# A nanobody against a Colwellia NTF2 family protein

The target is a nuclear transport factor 2 family protein, or possibly one domain of it, from an unclassified Colwellia. Its site combines aromatic side chains on strands and a helix with loops rich in charged and polar residues.

Target sequence: MAIYTPNAHVMSGDKKITSDNLAIKKYWTPNKESQWQLISYTVISEELIIEGNMASDIGYYTGDSQYQEGRKREFNGAYVIVWRKIDGVWLIHLDMWNSSK

Starting nanobody: QVQLVESGGGLVQPGGRLRLSCAASGFGFEVLSMQWYRQSPGTERELVAAIDDEDGSTDYGDSVKGRFTISRDNAKTTVYLEMNSLKPEDTATYYCSAETPFKNYWGRGTQVTVSS

Predicted structure:
Amino acid sequence: MAIYTPNAHVMSGDKKITSDNLAIKKYWTPNKESQWQLISYTVISEELIIEGNMASDIGYYTGDSQYQEGRKREFNGAYVIVWRKIDGVWLIHLDMWNSSK
Amino acid sequence: QVQLVESGGGLVQPGGRLRLSCAASGFGFEVLSMQWYRQSPGTERELVAAIDDEDGSTDYGDSVKGRFTISRDNAKTTVYLEMNSLKPEDTATYYCSAETPFKNYWGRGTQVTVSS
């Protein structure tokens, strides 16, 4: 949450734009009913364009999640992040991603 | 929008059978597994069954193992829970859930009541 602008937007592929700060925080809050745990997460930027107080960042992510103590599953996709610099700090203003599958 | 809509709940006698369905739509992203949970008043929500979206592997809560079966159709648009040999302790609201790498999605639930 501290990494998002006050008026940020999250688009997670559920065909909904989440713009309320409390809703964005809830989106990233771990759910205790989750059966999968994230083991690794890697981001590789393909293009970063910086213009003044804004930046466009596109790239790919890959990660591994594990079902309880058992099997692992690789997941991956592409992202677009629009950054804004506010008071000298770069914050995420728009955070969008699509899975490969 | 992501929608998970459960159906098939109802009132049934002990020893009876029910089949729950969960219609899933609006996914534009990877799902790791589909799951059924249940919750009785005053208790925490508990996992009933899970089915892996990739290889179809299943997992069951201890109290339902051997009595319940999770499955899905070939188009992966509907997830089922076949419930056999129902007991009063199976009375609960049953929720369909989709787990992704980033978030769990939940339906509104369907009531199952097992009573004489």
């Amino acid at each position: 949450m501290a990494i998002y602008t006050p008026n940020a937007h999250v688009m997670s592929g559920d065909k909904k734009i989440t713009s309320d700060n409390l809703a964005i925080k809830k989106y990233w809050t771990p759910n205790k009913e989750s059966q999968w745990q994230l083991i690794s997460y890697t981001v590789i930027s393909e293009e970063l364009i910086i213009e003044g107080n804004m930046a466009s960042d596109i790239g790919y992510y890959t990660g591994d999640s594990q079902y309880q103590e058992g099997r692992k599953r690789e997941f991956n996709g592409a992202y677009v992040i629009v950054w804004r610099k506010i008071d000298g700090v770069w914050l995420i203003h728009l955070d969008m991603w699509n899975s490969s599958k | 929008q992501v929608q998970l809509v459960e159906s098939g709940g109802g009132l049934v006698q002990p020893g009876g059978r029910l089949r729950l369905s969960c219609a899933a739509s609006g996914f534009g992203f990877e799902v790791l597994s589909m799951q059924w949970y249940r919750q009785s008043p005053g208790t925490e929500r508990e996992l009933v069954a899970a089915i892996d979206d990739e290889d179809g592997s299943t997992d069951y809560g201890d109290s339902v193992k051997g009595r319940f079966t999770i499955s899905r159709d070939n188009a992966k648009t509907t997830v089922y829970l076949e419930m056999n040999s129902l007991k009063p302790e199976d009375t609960a609201t049953y929720y369909c859930s989709a787990e992704t790498p980033f978030k769990n999605y939940w339906g509104r639930g369907t009531q199952v009541t097992v009573s004489s």

All structures and effects here come from computational predictions of the interface, and none is measured. Numbering runs sequentially along each chain, without an antibody scheme, and residues belong to the nanobody unless marked as the target's. Each variant is made from the template, the best design so far, and its swaps carry forward only where stated.

## The loops facing target W36, Y67 and F75

Problem: L32 packs against target W36 and R73, and K103 against target Y27. How is predicted binding affected by L32R+K103R?

Solution: Very negatively. No reliable pose emerges. An arginine at 32 may repel target R73, though either swap could be responsible.

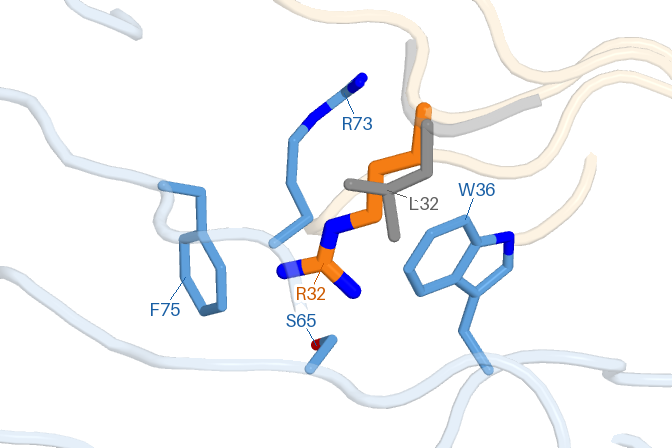
L32R laid onto the template's pose near target W36, S65 and R73, with the old side chain gray, the new one orange and target residues blue. The close-ups each come from a single predicted structure, whose polar contacts are dashed; only those that persist from model to model count as bonds in the text.

Problem: S33 hydrogen-bonds to target W36, and D59 to target Y67 and Q68. In the model, does S33L+D59R tighten or loosen the complex?

Solution: It loosens it greatly, leaving the pose uncertain. Leucine cannot make serine's hydrogen bond, and arginine probably fits aspartate's partners poorly.

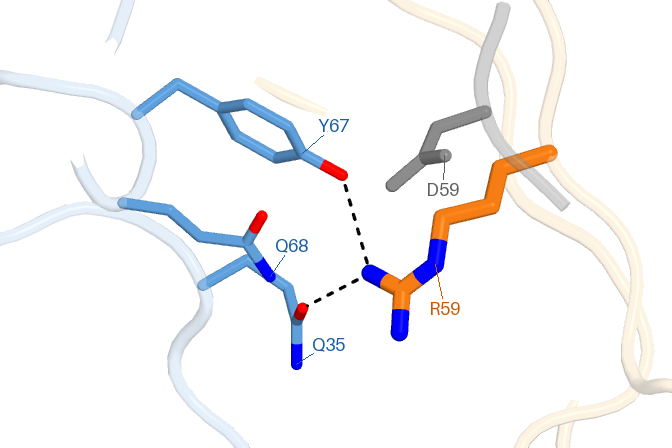
D59R near target Q35, Y67 and Q68.

Problem: L32 lies against target W36 and R73, while D53 grazes that arginine. What verdict would you give L32Y+D53E?

Solution: Strongly unfavourable; predicted binding drops, with no dependable pose. Tyrosine may be too bulky at 32, but its effect is not isolated.

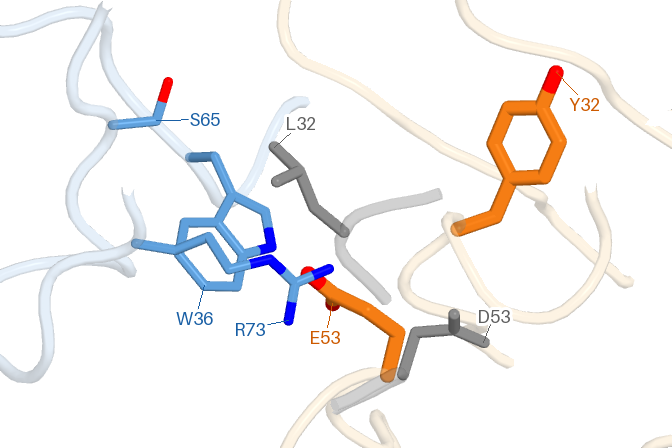
L32Y+D53E laid onto the template's pose near target W36, S65 and R73.

Problem: E30 forms a salt bridge with target R73, and both E30 and P101 touch target F75. You need a binder at least as good as the template. Does E30W+P101M clear that bar?

Solution: No, it is predicted to fall far short. The model cannot place it confidently, perhaps because of added bulk or the loss of proline's rigidity in CDR3.

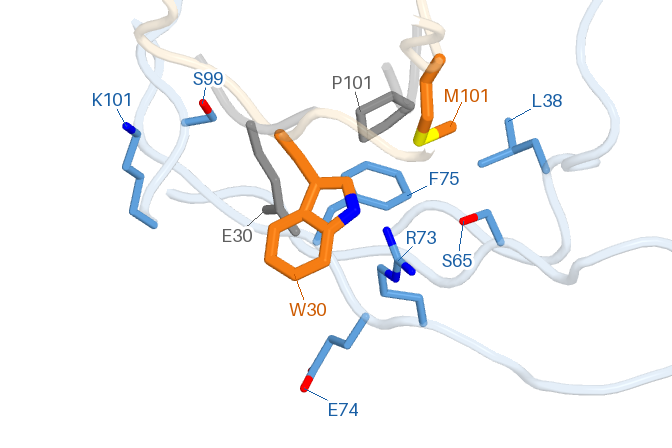
E30W+P101M near target R73, F75 and S99.

Problem: S57 brushes target R71, while F102 nestles among target W28, Y41, Y61, F75 and W97. How does S57D+F102L affect predicted binding?

Solution: Very negatively, with no clear pose. Leucine probably fills the aromatic pocket less well, and the new charge at 57 may add to the cost.

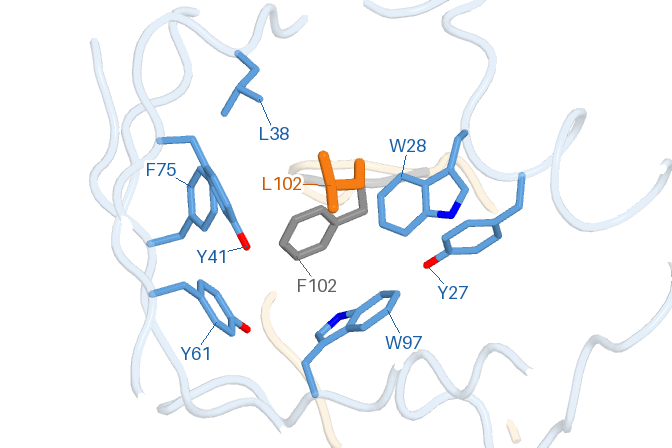
F102L among target W28, Y41, Y61, F75 and W97.

## The target loops around G13 and R71

Problem: F29 rests on target G13 and D14, and Y105 hydrogen-bonds to that aspartate. Does F29G+Y105L tighten or loosen the modelled complex?

Solution: Neither; it is about unchanged, and the template stays. G29 and L105 only skim the target, and E30 loses its salt bridge to target R73. Both rings and that bridge therefore appear dispensable.

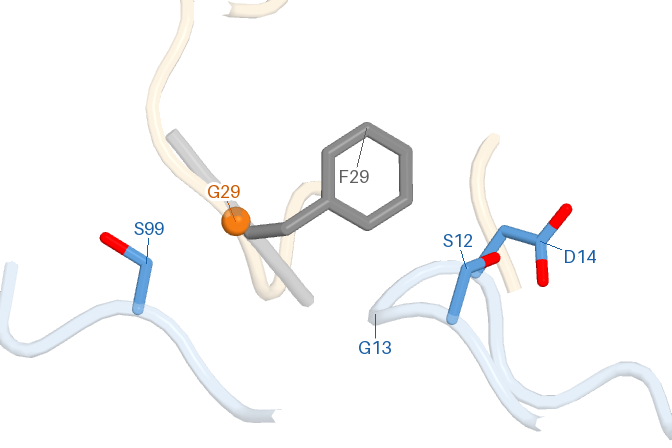
F29G near target G13, D14 and S99.

Problem: F29 contacts target G13 and D14, and L32 contacts target W36 and R73. What is your verdict on F29N+L32Q?

Solution: Favourable; predicted binding goes up, and this variant becomes the template. N29 hydrogen-bonds to the backbone of target S12. Q32 still packs against target W36 and adds a hydrogen bond to target S65. Together these bonds may outweigh the lost contacts, which include E30's bridge to target R73 and F102's packing against target Y41.

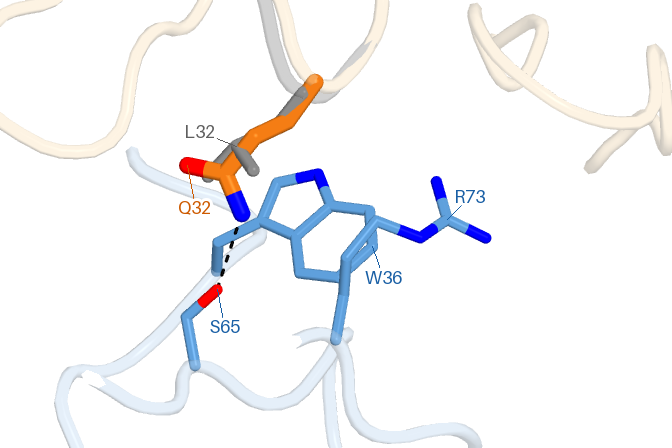
L32Q near target W36, S65 and R73.

Problem: D52 forms salt bridges with target R71 and R73, and S57 lightly touches the former. Does D52A+S57I at least match the template?

Solution: No, it falls short in the prediction. I57 packs against target Y67, but A52 makes little contact. The pose shifts, and G28, N29 and E30 lose hydrogen bonds. Removing the charge that holds the arginine pair is a likely cause.

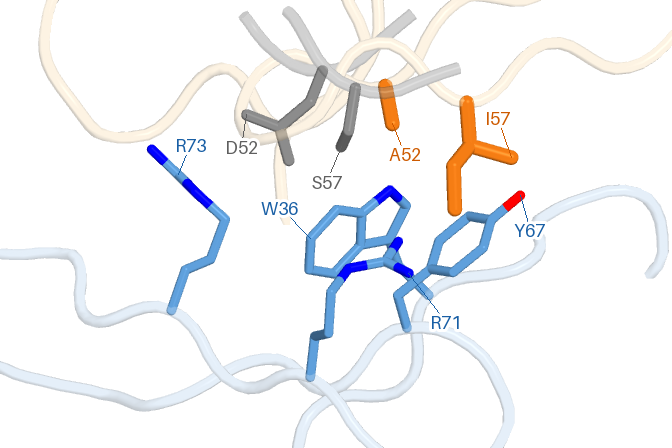
D52A+S57I near target Y67, R71 and R73.

## The aromatic pocket and its rim

Problem: S33 hydrogen-bonds to target W36, and F102 occupies the aromatic pocket. How is computed binding affected by S33L+F102Y?

Solution: Very negatively. As in the earlier variant with S33L, no trustworthy pose appears, hinting that position 33 needs a small polar side chain.

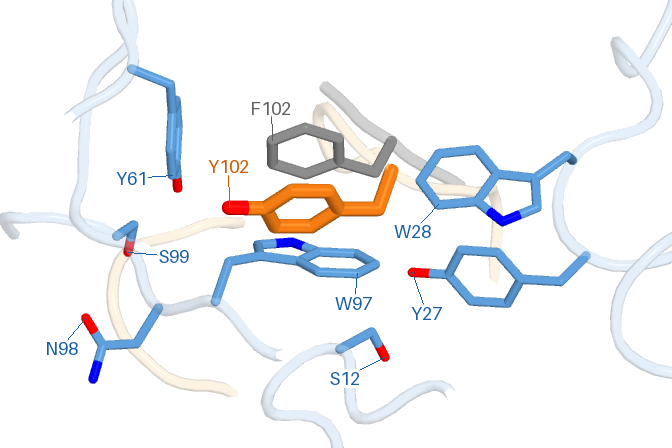
F102Y laid onto the template's pose near target W28, Y61 and W97.

Problem: G28 makes a backbone-to-backbone hydrogen bond with target G13, and D55 grazes target R73. Does G28H+D55W tighten or loosen the modelled complex?

Solution: It loosens it severely, and the placement becomes uncertain. A side chain at 28 may obstruct the close backbone approach, although the tryptophan could also interfere.

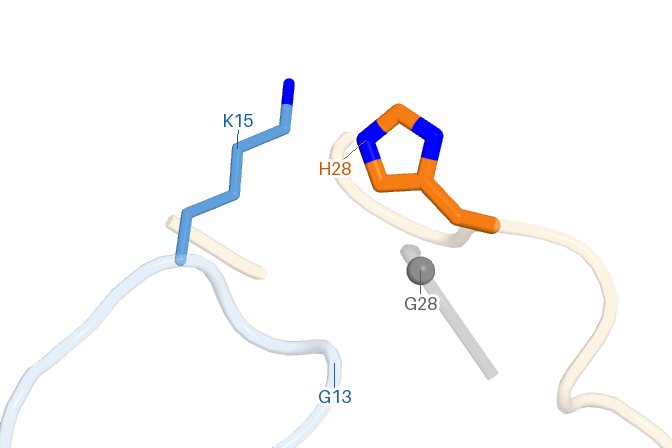
G28H near target G13 and K15.

Problem: N29 bonds to the backbone of target S12, and E54 pairs with target R73. What verdict does N29Y+E54S earn?

Solution: Strongly unfavourable; expected binding falls, without a reliable pose. Giving up a hydrogen bond and a salt bridge together is a plausible reason.

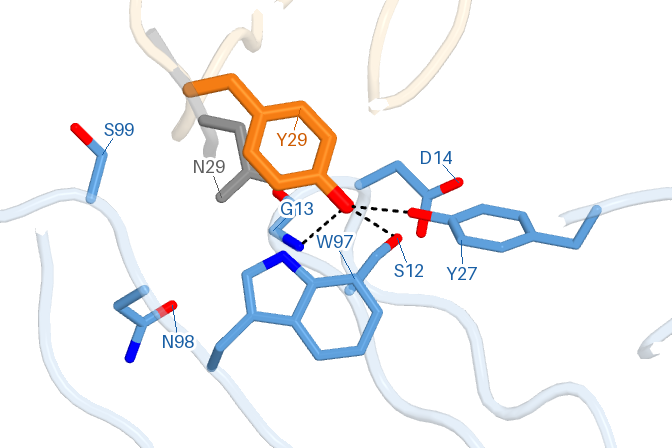
N29Y near target S12, G13 and D14.

Problem: G26 skims target D14, and P101 packs against target F75. Is G26S+P101D at least as good as the template?

Solution: No, its predicted binding is weaker. D101 hydrogen-bonds to target Y61 and S99, while S26 has no lasting contact. The pose shifts and G28, N29 and E30 lose their earlier hydrogen bonds, a cost the new contacts apparently do not repay.

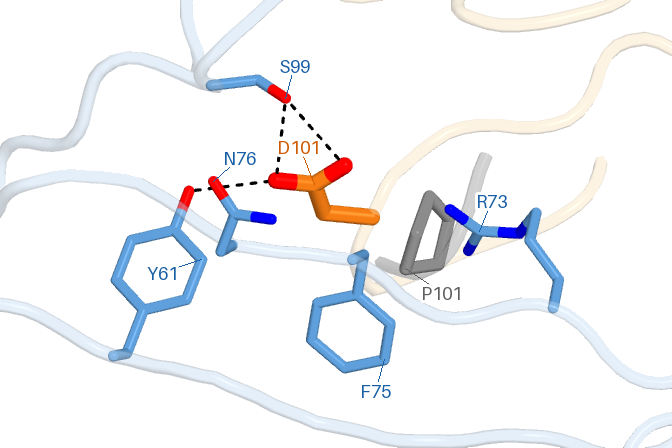
P101D near target Y61, F75 and S99.

Problem: D55 and S57 only brush target R73 and R71, respectively. How does D55Y+S57D affect predicted binding?

Solution: Very negatively, with no settled pose. Such light contacts do not explain the result, though the earlier variant with S57D fares similarly.

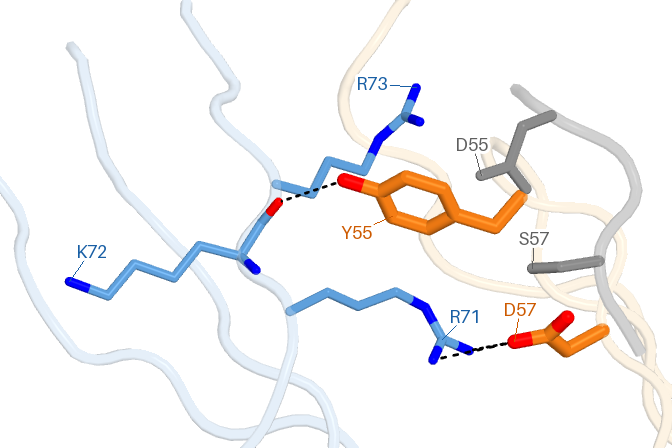
D55Y+S57D near target R71, K72 and R73.

Problem: G26 grazes target D14, while Y105 packs against it and hydrogen-bonds to it. In the model, does G26S+Y105K tighten or loosen the complex?

Solution: It loosens it greatly, leaving no convincing pose. The contacts offer little explanation: lysine might seem suited to an aspartate, and an earlier variant tolerates leucine at 105.

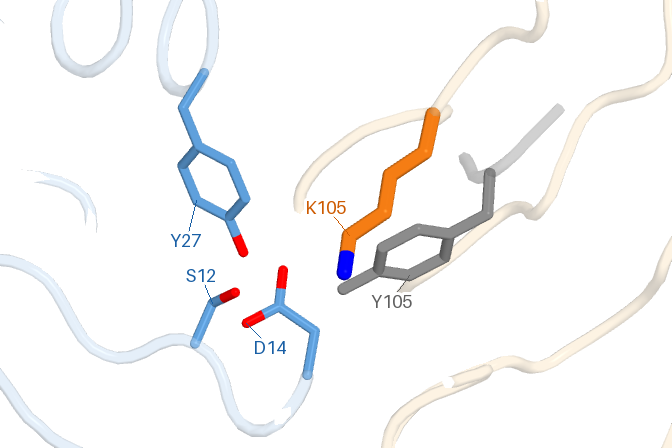
Y105K near target S12, D14 and Y27.

Problem: D52 bridges target R71 and R73, and D59 bonds to target Y67 and Q68. What verdict would you give D52K+D59Q?

Solution: Strongly unfavourable; computed binding goes down and the pose is unresolved. Lysine at 52 probably repels both arginines, though D59Q may contribute.

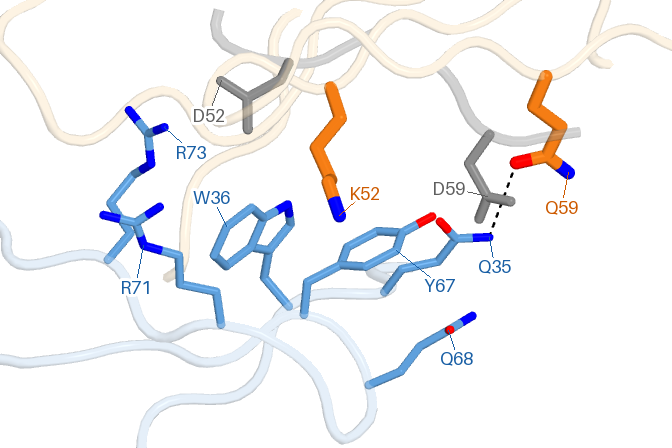
D52K+D59Q near target Y67, Q68, R71 and R73.

## CDR3 and the neighbouring loops

Problem: A50 touches target Y67, and F102 touches target W28, Y61, F75 and W97. Does A50V+F102L meet the template's standard?

Solution: No, it is predicted to fall short. V50 still meets target Y67, but L102 keeps only target W97 of its four partners, and D59 loses its bond to target Q68. An underfilled pocket is the likely problem.

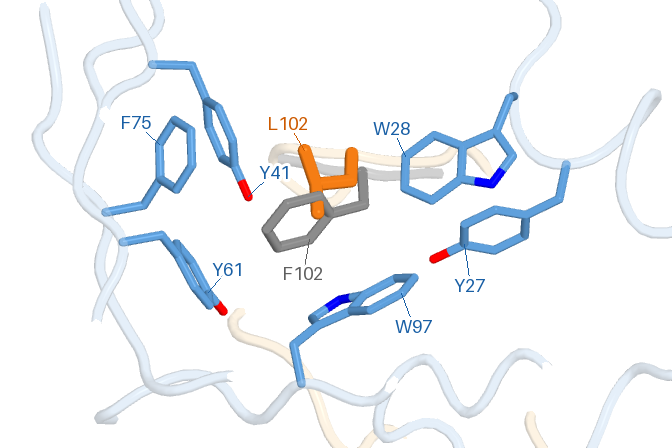
F102L among target W28, Y61, F75 and W97.

Problem: G26 brushes target D14, while N104 packs against target N31 and S34 and hydrogen-bonds to the latter. How is predicted binding affected by G26A+N104H?

Solution: Positively, and both swaps join the template. H104 keeps the same contacts, and A26 only grazes target D14 and K15. Framework R45 gains packing against target E33, which may help, but the contacts at the swapped positions do not explain the gain.

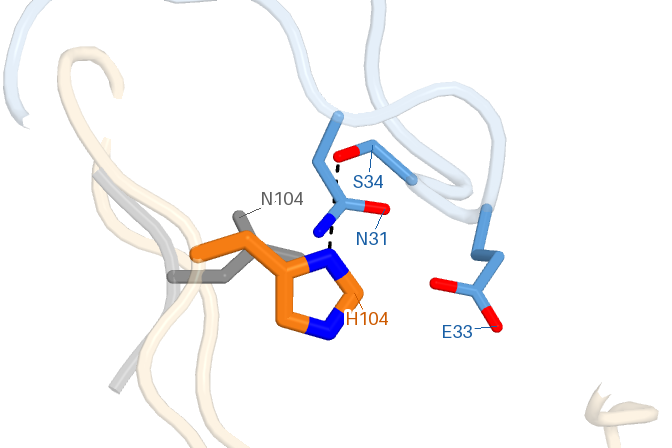
N104H near target N31, E33 and S34.

Problem: N29 bonds to the backbone of target S12, and H104 contacts target N31 and S34. Does N29F+H104N, which restores two starting residues, tighten or loosen the modelled complex?

Solution: It loosens it. F29 again rests on target G13 and D14, and N104 keeps the bond to target S34. However, G28 loses its bond to target G13, and R45 its packing against target E33. This suggests that N29, H104 or both contribute to the earlier gains.

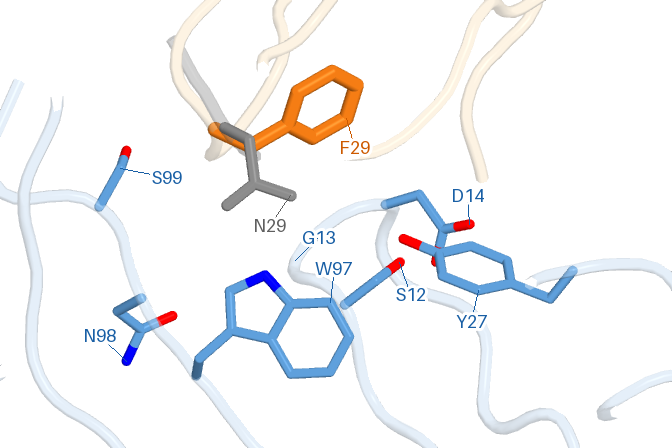
N29F near target S12, G13 and D14.

Problem: G28 bonds through its backbone to target G13, and F102 contacts target W28, Y61, F75 and W97. Does G28N+F102Y clear the bar set by the template?

Solution: No, predicted binding falls short. N28 hydrogen-bonds to the backbone of target G13. Y102 bonds to target Y61 but loses its packing against target W28. The pocket may accommodate a hydroxyl poorly, or position 28 may need glycine.

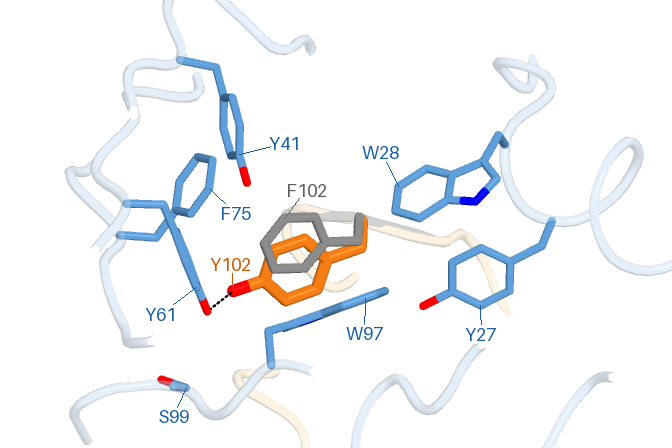
F102Y among target W28, Y61, F75 and W97.

## The whole interface

The best design carries G26A+F29N+L32Q+N104H. It is predicted to bind better than the start, with moderate confidence in the modelled interface.

Final sequence: QVQLVESGGGLVQPGGRLRLSCAASAFGNEVQSMQWYRQSPGTERELVAAIDDEDGSTDYGDSVKGRFTISRDNAKTTVYLEMNSLKPEDTATYYCSAETPFKHYWGRGTQVTVSS

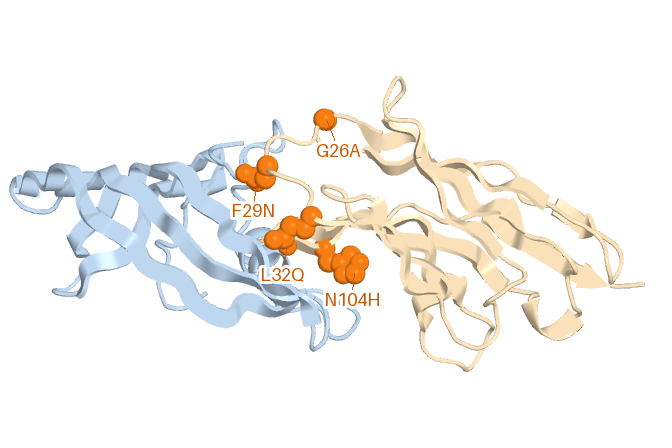
The final complex, with the target pale blue, the nanobody pale orange and side chains that differ from the start as orange spheres.

Because the swaps come in pairs, preferences at single positions are inferences. The predictions favour phenylalanine at 102 in the pocket of target W28, Y61, F75 and W97, with proline beside it at 101. They favour acidic residues at 52 and 54 opposite target R71 and R73, and aspartate at 59 for target Y67 and Q68.

In CDR1 they favour glycine at 28 and asparagine at 29 against the target's backbone, with glutamine at 32 and serine at 33 beside target W36. Alanine at 26 paired with histidine at 104 also helps. E99 and framework Y37, R45, L47 and W106 contact the target stretch from E33 to W36, but remain untested.

The predictions argue against positive charge near the target's arginine pair, leucine or tyrosine at 102, leucine at 33 and aspartate at 57. They also disfavour new contacts that come at the cost of CDR1's hydrogen bonds.